Mutating a nanobody against a Thalassospira stress responsive protein

Target, a stress responsive protein from Thalassospira (possibly one domain of it): MIRHIVLLQIPSYTDPAEVETMIRQLEQAALAVPGALAFCGGAKLPGSGLSQGFTHAVNIDFVDEAARDTYLAELDRDRVGGRLSEMTEGGLGGILIMNINIDNISAPQKGTVKKPQLRWE

Starting nanobody (VHH): EVQLAESGGGLVEPGGSLRLSCAASGRSFSDLEIGWGRQAPGKQRELVATITGRGRTNYVDSVKGRFTISRDNAKNTVYLQMNSLKPEDTAVYYCNAMSLGYTGGIPQSWGQGTQVTVSS

Here is the predicted structure of the unmutated complex.
């Protein structure tokens, strides 16, 4: 399994509706691919100090590299990369992509995710 | 698919100028981001300048104010005007279409390039 991680540097002046539309286009392209296992994407949460100027993330899990490559080929066919780079800082220079193998995911032994608790602000 | 060919390299004295051309064939490139990169002997390839389909430009600091990237979509051509050339600019220069889907990610496919040599 492949985790396809995309980080985006989107300027603060960008219309949030435009970003949402782009993220939905990426989601629609992923959902059309046999072997796309999961999609999520959105704006970074406030208060992060180590973001390096990245403002949004998209994550797609694929069964294999062939499924990931099918997705990227469809984005290229539809010229989505060009539309995405029009909204990022420095064009494609504002996009960071990392792919990792996730066949051996470690899980918590208890397997229960705690809900966030209210903390001091 | 878009095929790109570089031209316009040569030998020039320090302080001189060259204009590189990146001509596209096949599909129109008017909605693609195009980049110029360079590789000096024994160095890693570095991106130098980019231009989006709508004409937004970006430059590395070492060439800001000296290099200008431009595009002529009617001719399917991107240019790199290089002024005030320095010996440090000596490299093979490559253009590439910057696409997420090209070769499974940020494009890593570079052609033959065009040699730029700046020497006294």
């Amino acid at each position: 399994m492949i985790r396809h991680i995309v980080l985006l540097q989107i300027p603060s002046y960008t219309d949030p509706a435009e970003v949402e539309t782009m993220i939905r286009q990426l989601e629609q392209a992923a959902l059309a691919v046999p072997g796309a296992l999961a999609f999520c994407g959105g704006a970074k949460l406030p208060g992060s100090g180590l973001s390096q100027g990245f403002t949004h993330a998209v994550n797609i899990d694929f069964v294999d590299e062939a499924a990931r490559d099918t997705y990227l080929a469809e984005l290229d066919r539809d010229r989505v990369g060009g539309r995405l780079s029009e909204m990022t800082e420095g064009g494609l220079g504002g996009i960071l992509i990392m792919n990792i193998n996730i066949d051996n995911i470690s899980a918590p032994q208890k397997g229960t995710v705690k809900k966030p608790q209210l903390r001091w602000e | 698919e878009v095929q790109l060919a570089e031209s316009g390299g040569g030998l020039v004295e320090p302080g001189g100028s060259l204009r590189l051309s990146c001509a596209a064939s096949g599909r129109s490139f008017s909605d693609l981001e195009i980049g110029w990169g360079r590789q000096a002997p024994g160095k890693q390839r570095e991106l130098v300048a980019t231009i989006t389909g709508r004409g937004r430009t970006n430059y590395v600091d070492s060439v800001k104010g000296r290099f200008t990237i431009s595009r002529d979509n009617a001719k399917n051509t991107v240019y790199l005007q290089m002024n005030s050339l320095k010996p440090e600019d000596t490299a093979v220069y490559y253009c590439n279409a910057m696409s997420l889907g090209y070769t499974g990610g940020i494009p890593q496919s570079w052609g033959q390039g065009t040699q730029v040599t700046v020497s006294s």

Residues are numbered sequentially along each chain, without an antibody numbering scheme. All structures and binding effects here came from computation, not experiment.

The site consisted largely of short helices and loops. In the starting model, binder CDR1 lay against target R79, where binder D31 formed a salt bridge, and binder E33 reached target S85 and L92. CDR2 gathered hydrogen bonds around target E86, while CDR3 met target D76, G81, L92 and I95. Every mutation below was made in the binder.

1. The first variant carried R54->Q in CDR2. The arginine had packed against target E86 and hydrogen-bonded to it through the backbone. Computed against the starting design, the change was negative for binding. No reliable pose emerged. Glutamine retains the same backbone, so that hydrogen bond offered no explanation.

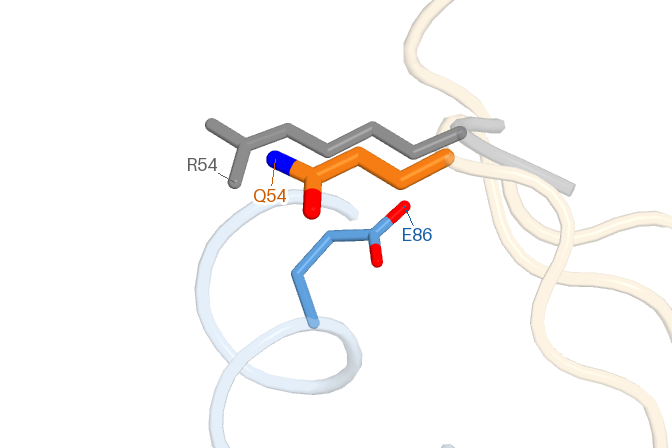
R54->Q beside target E86, with the old side chain gray, the new one orange and target residues blue. Throughout, dashed lines are the polar contacts of just the one model drawn; the discussion ignores those that don't recur across predictions.

2. S28->A in CDR1 was paired with G53->L in CDR2. The old residues had made backbone hydrogen bonds to target R79 and E86, respectively. The predicted binding outlook was negative. The variant could not be placed with confidence, and this comparison alone could not separate the two mutations.

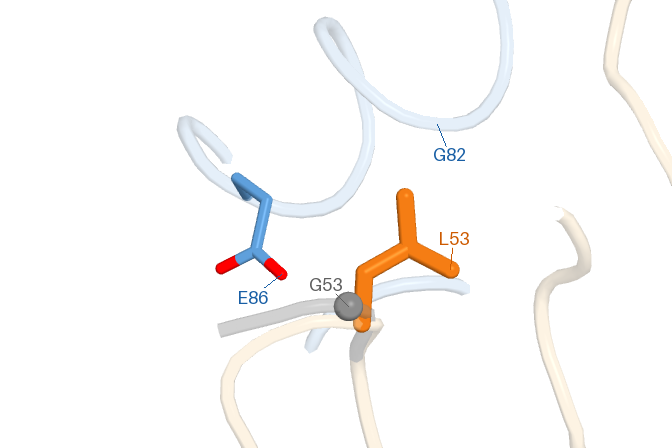
G53->L with target G82 and E86.

3. S28->H was combined with T50->Q in CDR2. The serine's backbone had bonded to target R79, while the threonine had only grazed target G90. The pair was predicted to disfavor complex formation. Both replacements were larger and may have crowded the interface, but no dependable pose was available to show it.

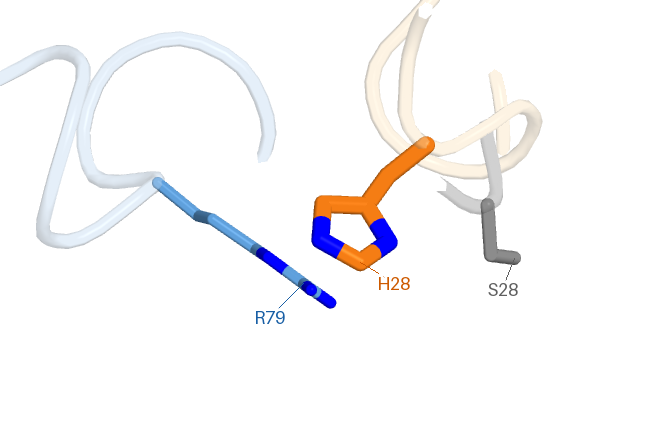
S28->H with target R79.

4. G53->L was tried alone, at the glycine whose backbone bonded to target E86. Relative to the starting design, the computed outcome was negative for binding. The pose was again uncertain, and this mutation could have accounted for variant 2 by itself. Glycine permits close approach and unusual backbone angles, either of which the loop may have needed.

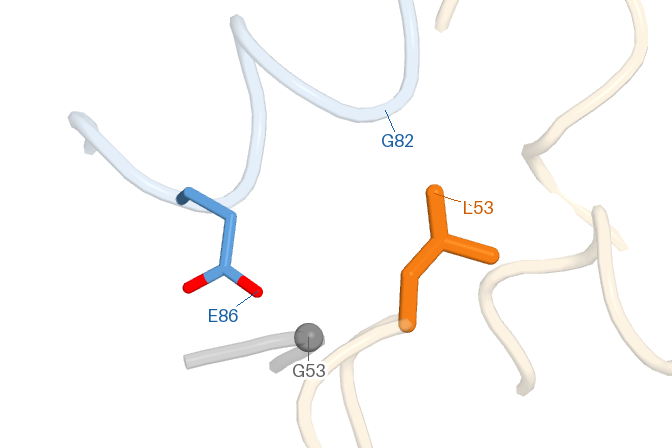
G53->L near target G82 and E86.

5. Y102->A, I106->L and P107->A altered three CDR3 residues, none of which had touched the target consistently. The modelled outlook for binding was positive, and this became the best design so far. A102 now brushed target D69, L72, A73 and D76, L106 brushed target L92, and A107 stayed clear. Binder L100 gained packing on target L92, although binder S28 and L32 lost their respective hydrogen bond and packing with target R79, and binder E33 lost its bond to target S85. Removing a bulky ring and a rigid proline may have let CDR3 settle differently, but no single mutation could be credited.

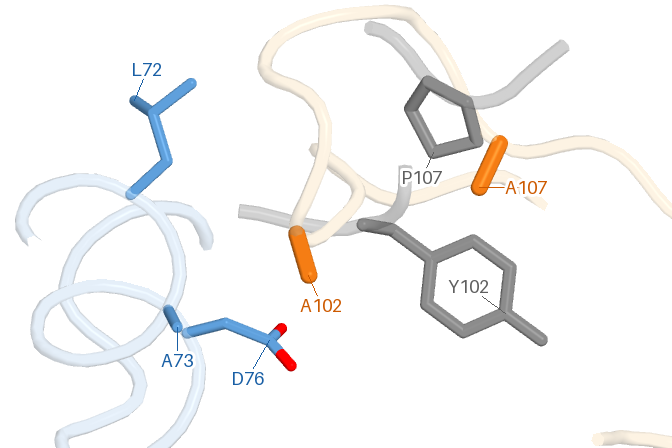
Y102->A and P107->A with target L72, A73 and D76.

6. S28->T and A102->G changed two residues in light contact, the first with target R79 and the second with target D69, L72, A73 and D76. The pair was predicted to favor complex formation and was carried forward. T28 still skimmed target R79, and G102 only target D69 and L72. The gains lay elsewhere: binder R56 formed a salt bridge with target E86, binder M98 packed on target L92, and binder L100 on target I95. This suggested an indirect adjustment of the fit by either mutation or both.

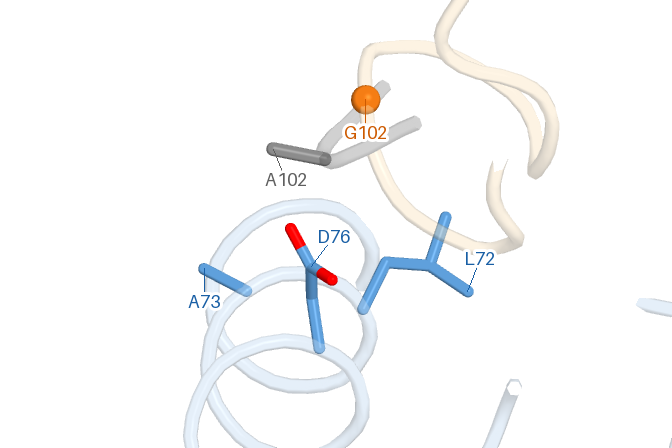
A102->G with target L72, A73 and D76.

7. L100->N and G102->R both fell in CDR3. The leucine had packed against target G81, L92 and I95, and the glycine had lightly touched target D69 and L72. Computed against the best design so far, the outcome was strongly negative for binding. No trustworthy pose resulted. A polar amide would plausibly suit that nonpolar patch poorly, and arginine may have been too large at 102.

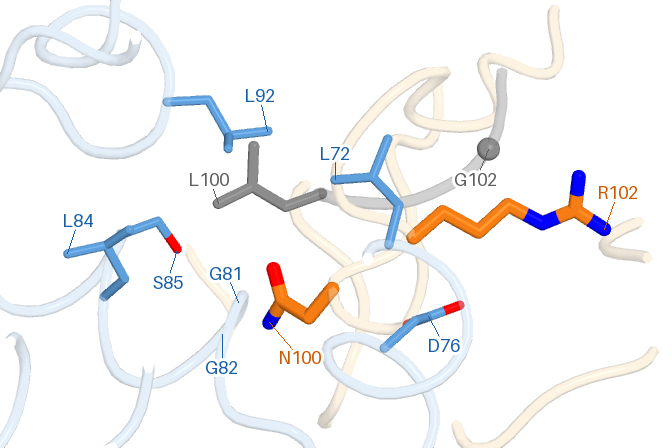
L100->N and G102->R laid onto the earlier design's pose, with target residues including L72, D76, G81 and L92.

8. R27->P in CDR1 accompanied R54->Y. By this stage R27 formed a salt bridge with target D76, while R54 still packed on and bonded to target E86. The predicted binding outlook was sharply negative. The model found no convincing arrangement. Proline could not keep the salt bridge and would constrain the backbone, though the tyrosine may also have contributed.

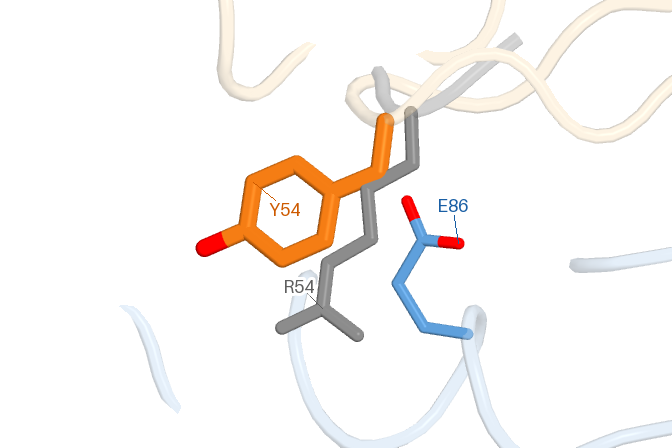
R54->Y with target E86.

9. R27->K, T52->I and G104->V touched all three CDRs. R27 had paired with target D76, T52 had packed on and hydrogen-bonded to target E86, and the G104 backbone had bonded to target N99 in a strand. The set was predicted to disfavor complex formation strongly. Its pose was unresolved. Lysine kept the charge, so the lost threonine hydroxyl and the added bulk at 104 seemed the likelier causes.

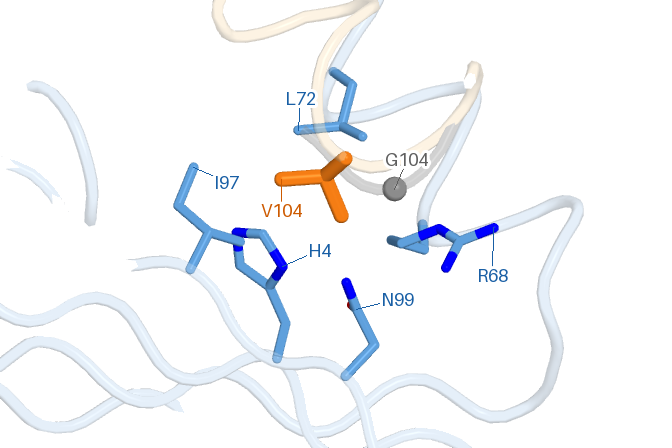
G104->V with target H4, R68, L72, I97 and N99.

10. S99->G removed a CDR3 side chain that had only grazed target D76 and L92. Against the best design so far, the computed effect on binding was strongly negative. No reliable pose remained. Such faint contacts did not explain the size of the loss; glycine may have made the loop too flexible beside binder L100.

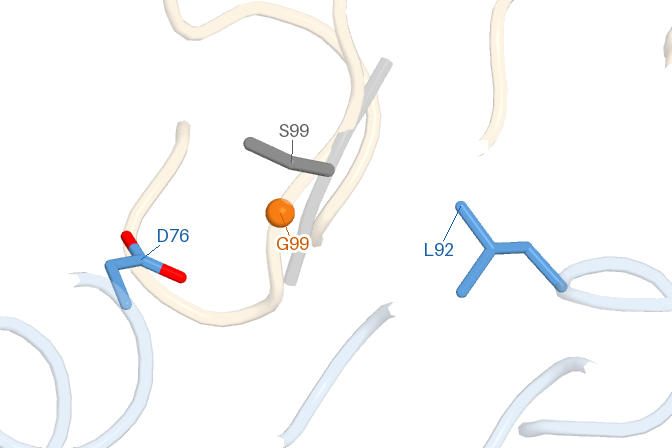
S99->G with target D76 and L92.

11. T52->S, G104->A and L106->E came together. The old residues had, respectively, packed on and bonded to target E86, bonded to target N99, and brushed target L92. The modelled binding outlook was very unfavorable. The variant had no well-defined placement. Serine kept a hydroxyl, but a methyl group at 104 or a charge beside target L92 could have been costly, and the effects were inseparable.

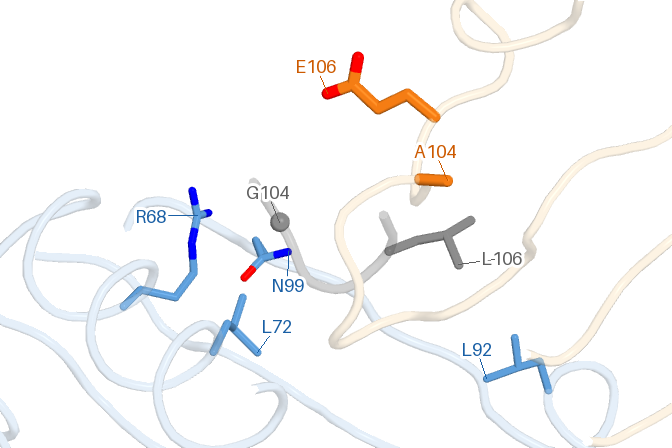
G104->A and L106->E laid onto the earlier design's pose, with target R68, L72, L92 and N99.

12. R54->L was tried alone, replacing the arginine that packed on target E86 and bonded to it through the backbone. The mutation was predicted to favor complex formation strongly, giving a new best design so far. L54 kept both interactions. Binder G104 gained a backbone hydrogen bond to target D69, while binder L100 lost its packing on target I95. A positive charge at 54 thus appeared unnecessary. Leucine may have covered the aliphatic part of the glutamate better than arginine or the polar glutamine of variant 1, although the contacts did not account for so large a gain.

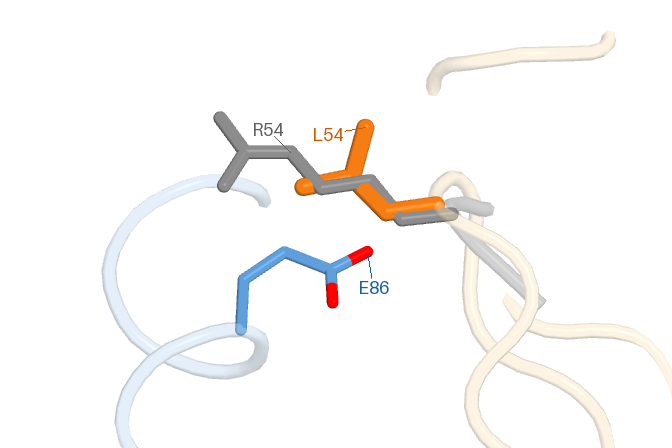
R54->L with target E86.

13. R27->Y, R56->A and G104->R were combined. R27 had paired with target D76, and G104 had bonded to target D69 and N99. R56 had hydrogen-bonded to the backbone of target S85, E86 and T88, besides packing and forming a salt bridge with target E86. Compared with the best design so far, the computed result was strongly negative for binding. No credible pose was found. Alanine could not replace that arginine's network, a plausible cause, but the other mutations also disturbed contact positions.

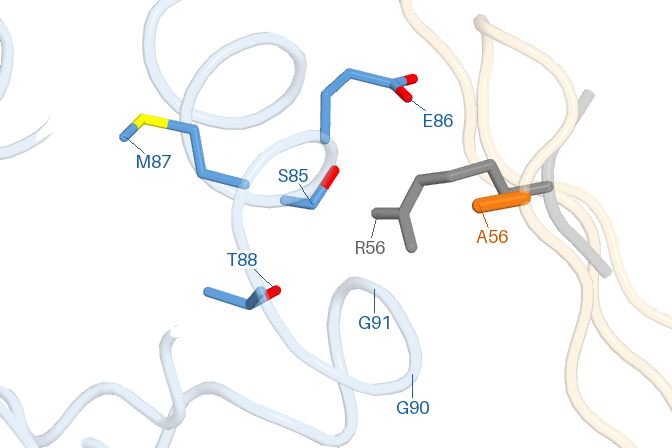
R56->A with target S85, E86, M87, T88, G90 and G91.

14. L100->I, G101->D and G104->L all lay in CDR3. L100 had packed on target G81 and L92, G101 had skimmed target L72, A73 and D76, and G104 had bonded to target D69 and N99. The predicted outlook for binding was strongly negative. The binding geometry was uncertain. Aspartate may have been repelled by target D76, and the branched side chains may have fitted poorly.

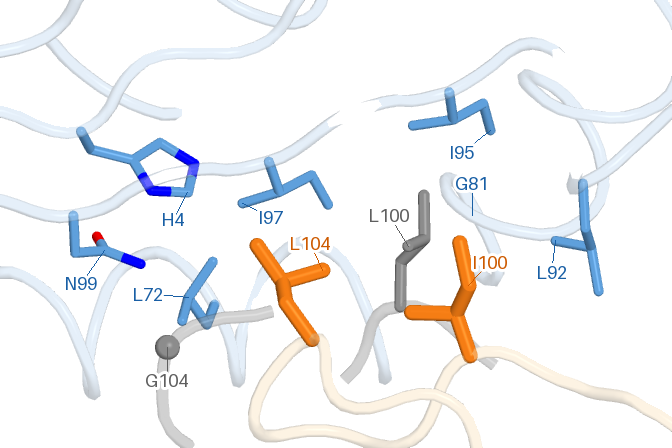
L100->I and G104->L with target residues including L72, G81, L92 and N99.

15. S99->W, L100->Y and G104->D replaced the serine grazing target D76 and L92, the leucine packing on target G81 and L92, and the glycine bonded to target D69 and N99. Together they were predicted to disfavor complex formation strongly. Yet W99 hydrogen-bonded to target D76, and Y100 bonded to target H4 while packing on target V6, L72, L75, G81, L84 and I97. D104 kept the backbone bond to target N99 but not to D69. Burying polar groups or losing the packing on target L92 may have outweighed the additions; more contacts did not mean better predicted binding.

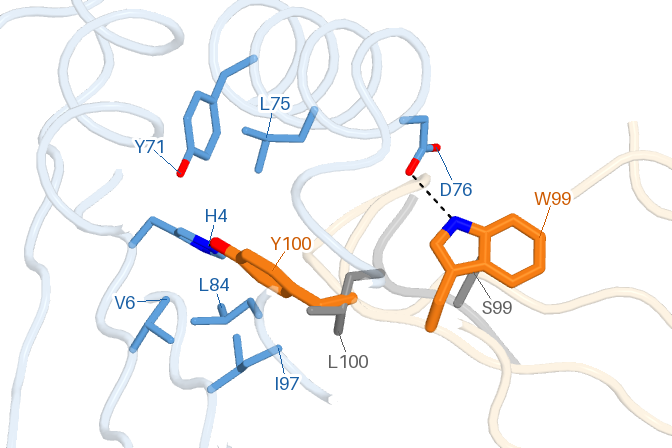
L100->Y and S99->W with target H4, V6, Y71, L75, D76, L84 and I97.

16. T52->Y replaced the CDR2 threonine hydrogen-bonded to target E86. Computed against the best design so far, it was strongly negative for binding. No dependable pose was obtained. Tyrosine also carries a hydroxyl, but its long, bulky side chain probably could not present it in the same place.

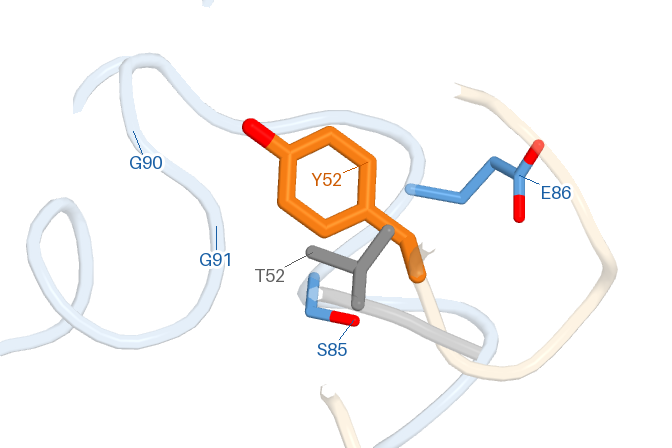
T52->Y with target S85, E86, G90 and G91.

17. N58->A shortened the CDR2 residue that packed against target G90. The modelled binding outlook was strongly negative. The variant could not be positioned reliably. A glycine leaves the target backbone exposed, and alanine may have been too short to rest against it.

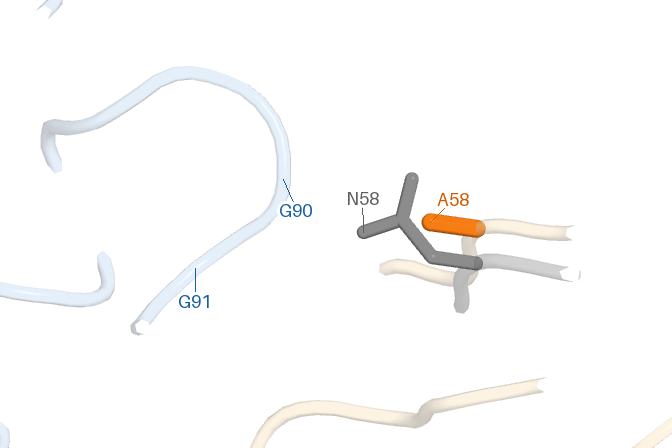
N58->A with target G90 and G91.

The best design overall was variant 12, which differed from the start by S28->T, R54->L, Y102->G, I106->L and P107->A. Its predicted binding was far better than that of the starting design, although its interface was modelled with only moderate confidence.

Final sequence: EVQLAESGGGLVEPGGSLRLSCAASGRTFSDLEIGWGRQAPGKQRELVATITGLGRTNYVDSVKGRFTISRDNAKNTVYLQMNSLKPEDTAVYYCNAMSLGGTGGLAQSWGQGTQVTVSS

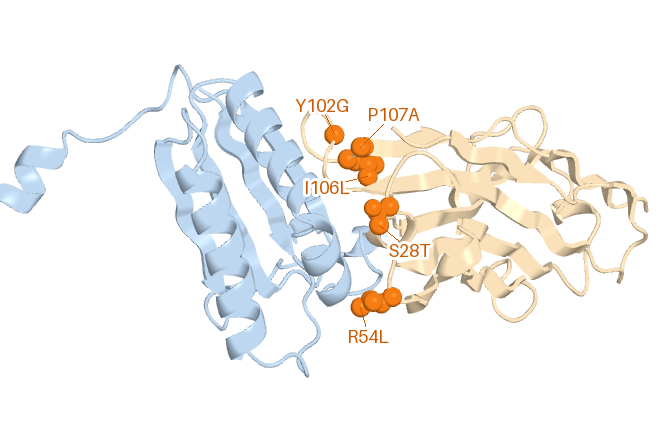
The final complex, with the target pale blue, the binder pale orange and side chains differing from the start as orange spheres.

The predictions favored a binder that surrounded target E86 with a small hydrogen-bonding T52, an unobstructed G53, a nonpolar L54 and a long, charged R56, while N58 rested on target G90. Binder M98 and L100 supplied nonpolar packing on target L92, whose backbone bonded to binder E33. Binder R27 and D31 provided charges complementary to target D76 and R79. In CDR3, the favored design had glycine at 102 and at 104, where the backbone reached target D69 and N99.

Single mutations argued against bulk at binder positions 52 and 53, glutamine at 54, and trimming N58 to alanine or S99 to glycine. Replacing binder R27, R56, L100 or G104 also accompanied large predicted losses, but always alongside other mutations, so the case for preserving each was less certain.